Interviewer: The target is a DUF305 domain-containing protein from Comamonadaceae: MKGAGMDQSMPHGKMDMKAMMKENNDKMASAPMSGNPDVDFAQMMRVHHQGAIDMAQAQLRDGKDPKMLKMAKDIVAAQKKEIAELDAFLARSGKTPAAPTK

The starting minibinder is: MISRALLRFHARAQRRAQRAVSIALDDDASDDDKDDAERELEELIREVSRFRGDPLGRSQVRWLRFQLAWARAYRRSA

Folding the sequences together gives this model.
């Protein structure tokens, strides 16, 4: 019998977190730069914050530790607020976020 | 206003954090290496905290603290 998939629930969230962290760092490091340092900073920070939200939400779905869940909630709230500020700055600078979801 | 040097510093700090967490999550790493990885994360928190007036610095400290807590929780459950 192949595919004893019931055991796949054991620490997939941990491996997903490592992969999500690497992907987010690679996006931050390899993103093309506009040459405007304020725009480049804001766009890099937006990529960082979206990755942090995604990872914190995975913790909220899969995690059980009450302190880690509280920290994850605080991260989501803070990072969403900062993304709104970054998006407002980018809009005033004539740029839109790299991942439009219109 | 953030400079290009400060931007590179924060990007490099995030890369250092990823490497440290990867070691802490590596079941084949020694306890000494995992201890060193947690100390690296603590040092990164101190280094980035020097930029508390910078929104990027404050956000990165919050994130680094989460990564350290997550790595410790993983290590206890492993």

Designer: Every structure and outcome here comes from computational prediction, with nothing measured in an assay.

Interviewer: The first variant makes L7Y, S22Q, S59H and W63I in the binder. Leu7 touches target Phe41 and Met44, Ser22 has no steady partner, Ser59 hydrogen-bonds to target Glu82, and Trp63 lies against target His48, Ala52, Met55 and Ile75. What happens?

Designer: The set is predicted to be damaging, and the binder cannot be placed reliably. Losing the broad tryptophan ring is a plausible cause, though the other mutations may contribute.

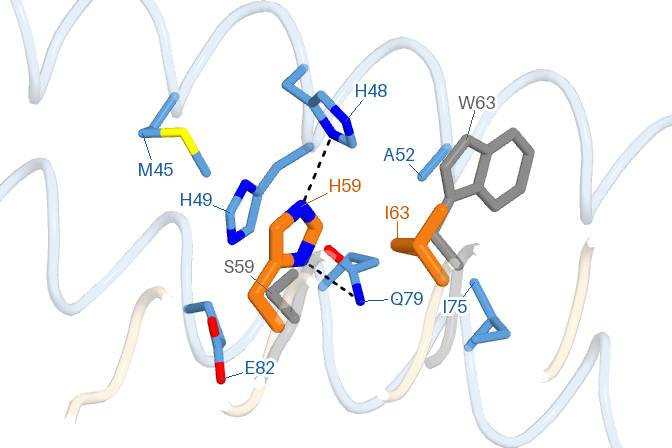
S59H and W63I are shown near target His48, Ile75 and Glu82, with old side chains gray, new ones orange and target residues blue. Each close-up shows one of several predicted models, with close polar atoms joined by dashes; the description keeps to bonds found in a majority of the models.

Interviewer: What about L56M with F66H? Binder Leu56, in a loop, touches target Phe41 and Met45, while Phe66 on helix 3 nestles among target Met17, Gln59, Met68, Met71, Ala72 and Ile75.

Designer: Together they are predicted to impair binding. No dependable complex emerges, perhaps because histidine is too polar for that methionine-rich pocket.

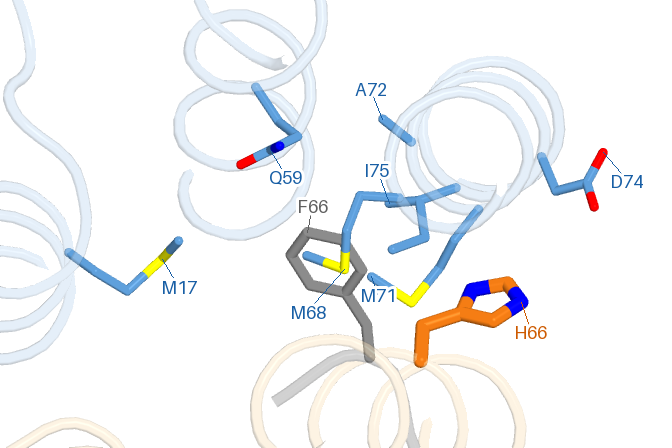
F66H is shown among target Met17, Met68, Met71 and Ile75.

Interviewer: And S22I alone, at that unpartnered serine on helix 1?

Designer: It is predicted to be tolerated, without gain, so the parent stays. Isoleucine finds no steady partner either.

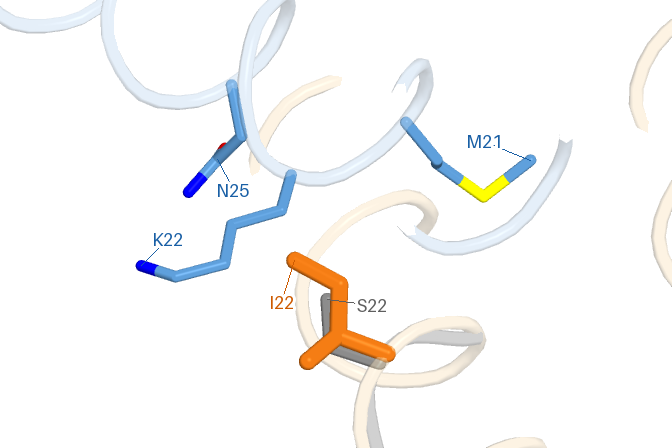
S22I appears near target Met21, Lys22 and Asn25, with the old binder laid onto the new pose.

Interviewer: F66I puts a different hydrophobic residue into the methionine-rich pocket. How does it fare?

Designer: This mutation is predicted to be damaging by itself, leaving the binder's placement uncertain. Greasiness alone seems insufficient; the pocket probably needs the reach and flat face of the ring.

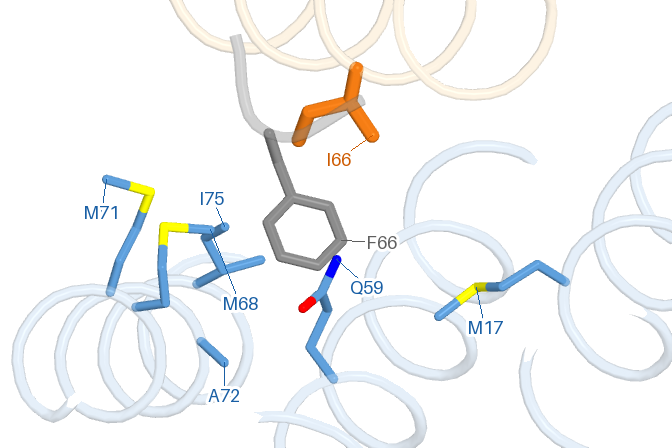
F66I is shown with target Met17, Gln59, Met68 and Ile75.

Interviewer: Take L7A, R15H, Q18R and L25V, all on helix 1. Besides the Leu7 contacts, binder Arg15 grazes target Asn25, Gln18 grazes target Met21 and Asn25, and Leu25 rests on target Lys18.

Designer: The predicted effect is neutral, and none is kept. Arg18 hydrogen-bonds to target Asn24, Asn25 and His48, while Ala7 loses target Met44. Gains and losses may cancel.

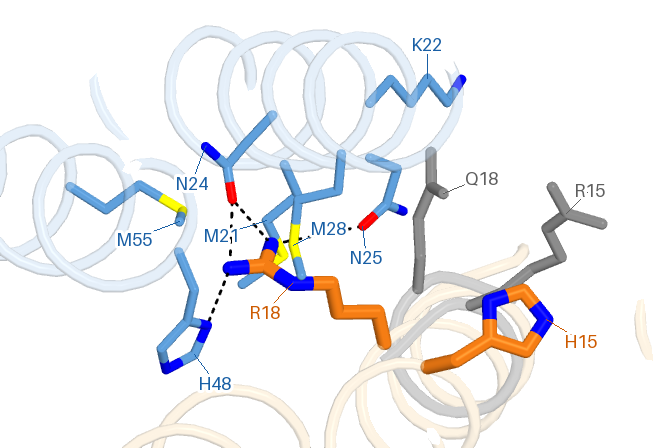
Q18R and R15H appear beside target Asn24, Asn25, Met28 and His48.

Interviewer: What of S3M, Q18E, L25G and L56F? Binder Ser3 has no steady contact, and the others sit as before, with Leu56 on target Phe41 and Met45.

Designer: This variant is predicted to improve binding greatly and becomes the parent. Phe56 keeps those partners and adds target Glu82 and Leu86. Met3 reaches target Pro37, Asp38 and Phe41, Glu18 hydrogen-bonds to target Asn25, and Gly25 gives up its contact. Fuller packing around target Phe41 is a likely reason, but no single mutation can take the credit.

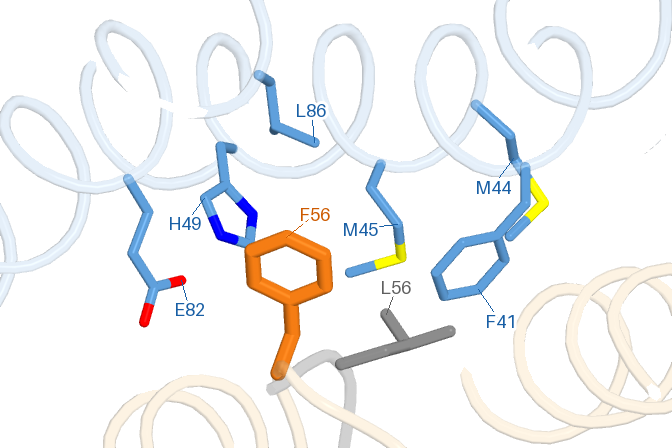
L56F is shown with target Phe41, Met45, Glu82 and Leu86.

Interviewer: Now R15S, E18Q, R62M and F66S. In this parent, Arg15 forms a salt bridge with target Asp26, Glu18 bonds to target Asn25, Arg62 lies along target Asp74, Ile75 and Ala78, and Phe66 occupies its pocket.

Designer: These are predicted to be severely damaging, with no reliable arrangement of the chains. Emptying the pocket would fit the earlier Phe66 results, and removing the salt bridge may add to the cost.

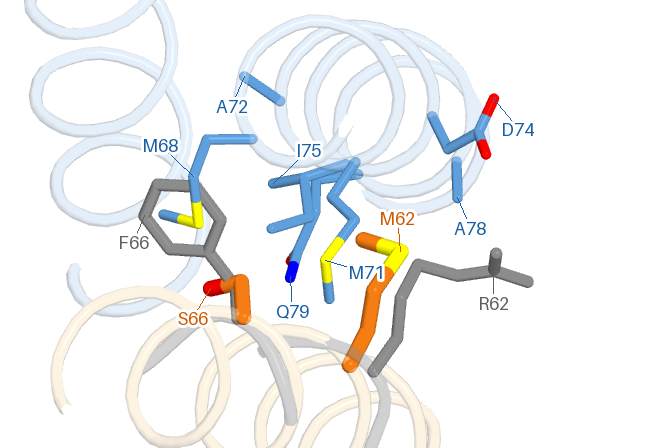
F66S and R62M appear near target Met68, Asp74 and Ile75, with the variant laid onto the parent's pose.

Interviewer: How about R4Y and Q67V? Binder Arg4 touches target Pro37, and Gln67 touches target Met21.

Designer: The pair is predicted to be advantageous, and both carry forward. Tyr4 keeps target Pro37 and adds packing and a hydrogen bond with target Asp40, while Val67 has no steady partner. Tyrosine's ring and hydroxyl seem suited to a proline beside an acid, although its effect is not isolated.

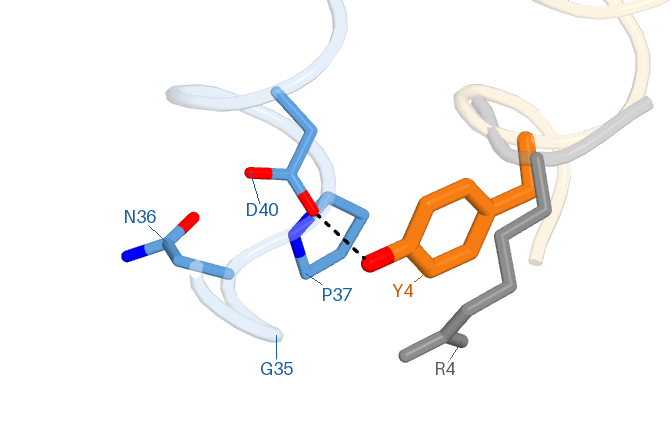
R4Y is shown beside target Pro37 and Asp40.

Interviewer: Binder Arg62 now has a salt bridge to target Asp74 and leans on target Ile75. What does R62L do?

Designer: Predicted binding hardly changes, so arginine stays. Leucine retains only target Ile75, suggesting that the salt bridge is dispensable.

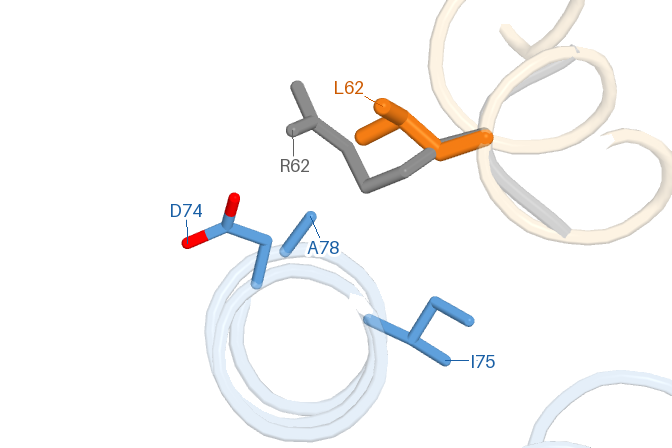
R62L is shown with target Asp74, Ile75 and Ala78.

Interviewer: And Y74I, where the helix 3 tyrosine rests on target Pro11?

Designer: That is predicted to be tolerated, but it is not adopted. Isoleucine loses the contact, which probably contributes little.

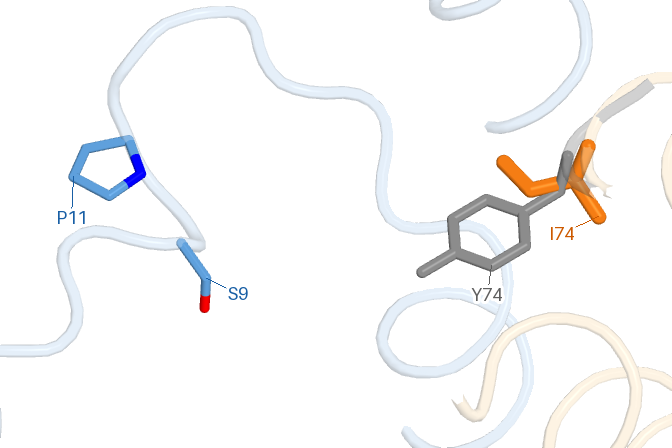
Y74I appears near target Ser9 and Pro11.

Interviewer: Consider L7V, Q60E, R62V and R76L. Binder Leu7 now meets target Met33, Asp40, Phe41 and Met44. Gln60 touches target Met45 and hydrogen-bonds to target His48, Arg62 sits as before, and Arg76 skims target Asp65.

Designer: The combination is predicted to impair binding. Val7 loses target Met33 and Asp40, Glu60 keeps its hydrogen bond but loses target Met45, and Val62 scarcely reaches target Ile75. Thinner packing at several sites may be responsible.

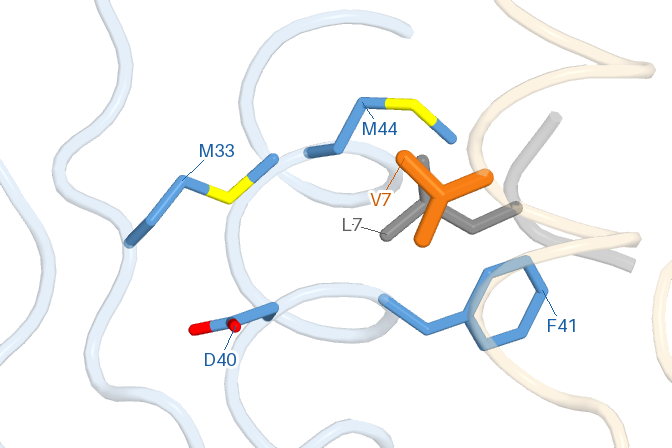
L7V is shown among target Met33, Asp40, Phe41 and Met44.

Interviewer: What follows from Y4Q, E18N, R62H and S77T? Binder Tyr4, Glu18 and Arg62 pair with target Asp40, Asn25 and Asp74 respectively, and Ser77 brushes target His12.

Designer: They are predicted to be damaging. Gln4 loses target Asp40, His62 makes only glancing contacts, and Asn18 hydrogen-bonds to the backbone of target Lys22 instead. Losing the tyrosine may matter, but the causes cannot be separated.

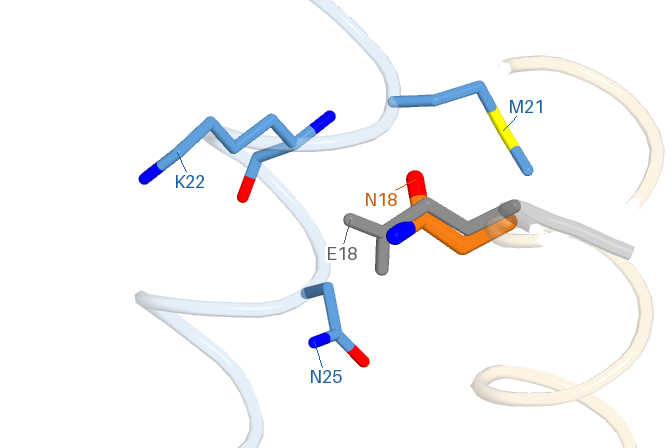
E18N appears beside target Met21, Lys22 and Asn25.

Interviewer: Next are R15T, F56R, R62Y and A69I. The binder's arginines bridge to target Asp26 and Asp74, Phe56 sits against target Phe41, Met45, Glu82 and Leu86, and Ala69 meets target Met68 and Met71.

Designer: Binding is predicted to be greatly impaired, and there is no trustworthy pose to inspect. Possible causes include putting a charge into the largely hydrophobic site of Phe56 and crowding the space around Ala69.

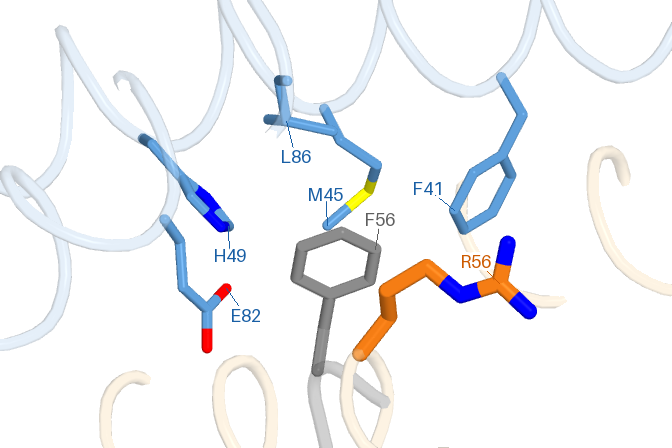
F56R is shown with target Phe41, Met45, Glu82 and Leu86.

Interviewer: E18D shortens the binder glutamate that touches target Met21 and Lys22 and bonds to target Asn25. Does it matter?

Designer: It is predicted to be tolerated, and the parent is unchanged. Aspartate touches target Met21 and Asn25 without the hydrogen bond, so that bond appears optional.

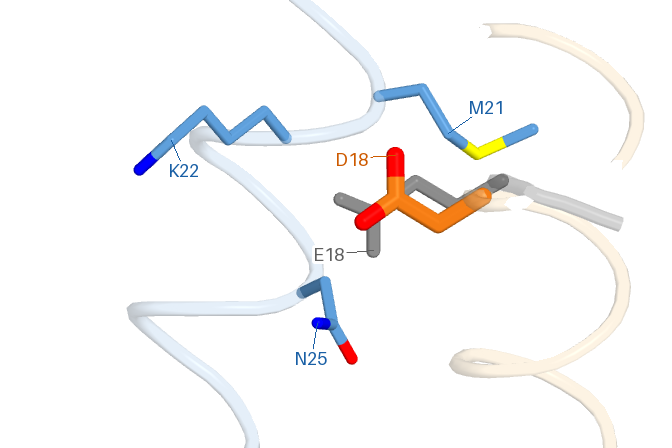
E18D is shown near target Met21, Lys22 and Asn25.

Interviewer: What about M3I, Y4L, L7F and A17L? Binder Met3, Tyr4 and Leu7 cover the patch around target Pro37, Asp40 and Phe41, while Ala17 just reaches target Met21.

Designer: This set is predicted to impair binding. Leu17 settles against target Met21, but Ile3 loses target Pro37, Leu4 has no steady contact, and Phe7 loses target Met33 and Asp40. The patch seems to need particular shapes as well as hydrophobicity.

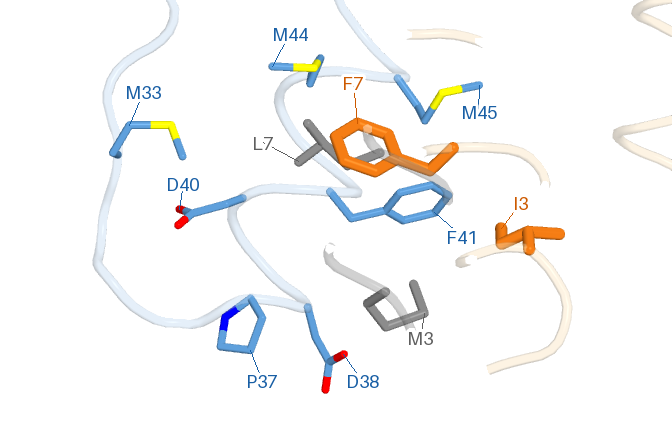
L7F and M3I appear with target Met33, Pro37, Phe41 and Met44.

Interviewer: And A11L, at a helix 1 alanine in faint contact with target Met44?

Designer: Leucine is predicted to be advantageous and joins the parent. It lies against target Met28, probably filling hydrophobic space that alanine cannot reach.

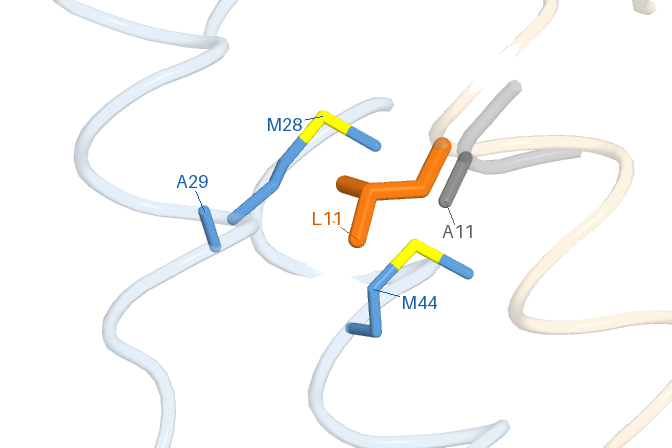
A11L is shown beside target Met28, Ala29 and Met44.

Interviewer: How do Q14R and A69D fare? Binder Gln14 touches target Met28 and His48 and has a backbone hydrogen bond with target Asn25; Ala69 faces target Met68 and Met71.

Designer: They are predicted to be severely damaging. Arg14 adds hydrogen bonds to target Asn24, Asn25 and His48, while Asp69 loses target Met71. A carboxylate against methionine may be costly, though the arginine could also be at fault despite its extra bonds.

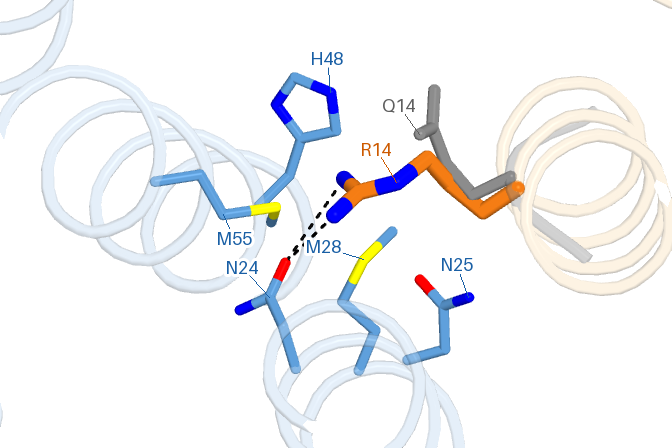
Q14R appears among target Asn24, Asn25, Met28 and His48.

Interviewer: Which design is best overall?

Designer: The one carrying S3M, R4Y, A11L, Q18E, L25G, L56F and Q67V: MIMYALLRFHLRAQRRAERAVSIAGDDDASDDDKDDAERELEELIREVSRFRGDPFGRSQVRWLRFVLAWARAYRRSA

It is predicted to bind far better than the starting design, with a confidently modelled interface.

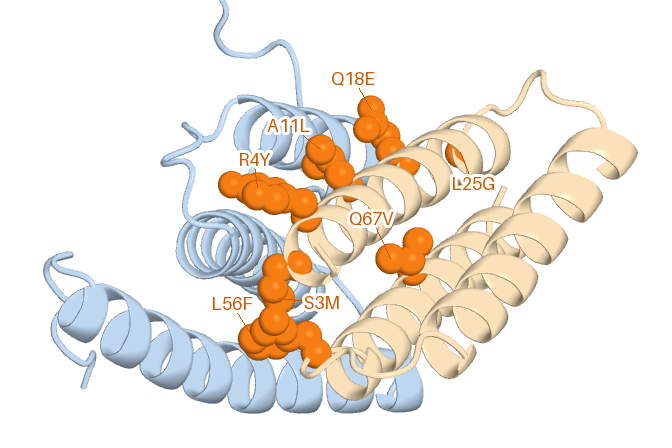
The whole final complex shows the target in pale blue and the binder in pale orange, with side chains that differ from the start as orange spheres.

Interviewer: So what does this target want from a binder?

Designer: The predictions favor well-fitted hydrophobic side chains against its methionine-rich helices. Binder Phe66 belongs among target Met17, Met68, Met71 and Ile75, and Leu11 against target Met28; single mutations support both. Evidence from combined mutations favors aromatic Phe56 by target Phe41 and Leu86, Trp63 by target His48 and Met55, and small, uncharged Ala69. It also favors binder Met3, Tyr4 and Leu7 around target Pro37, Asp40 and Phe41, with tyrosine supplying a hydrogen bond.

Binder positions 18, 22, 62 and 74 each accept a substitution with little predicted change. The predictions argue against shrinking the central aromatic residues and, less certainly, against placing charges at binder positions 56 or 69. Extra hydrogen bonds alone do not ensure better predicted binding.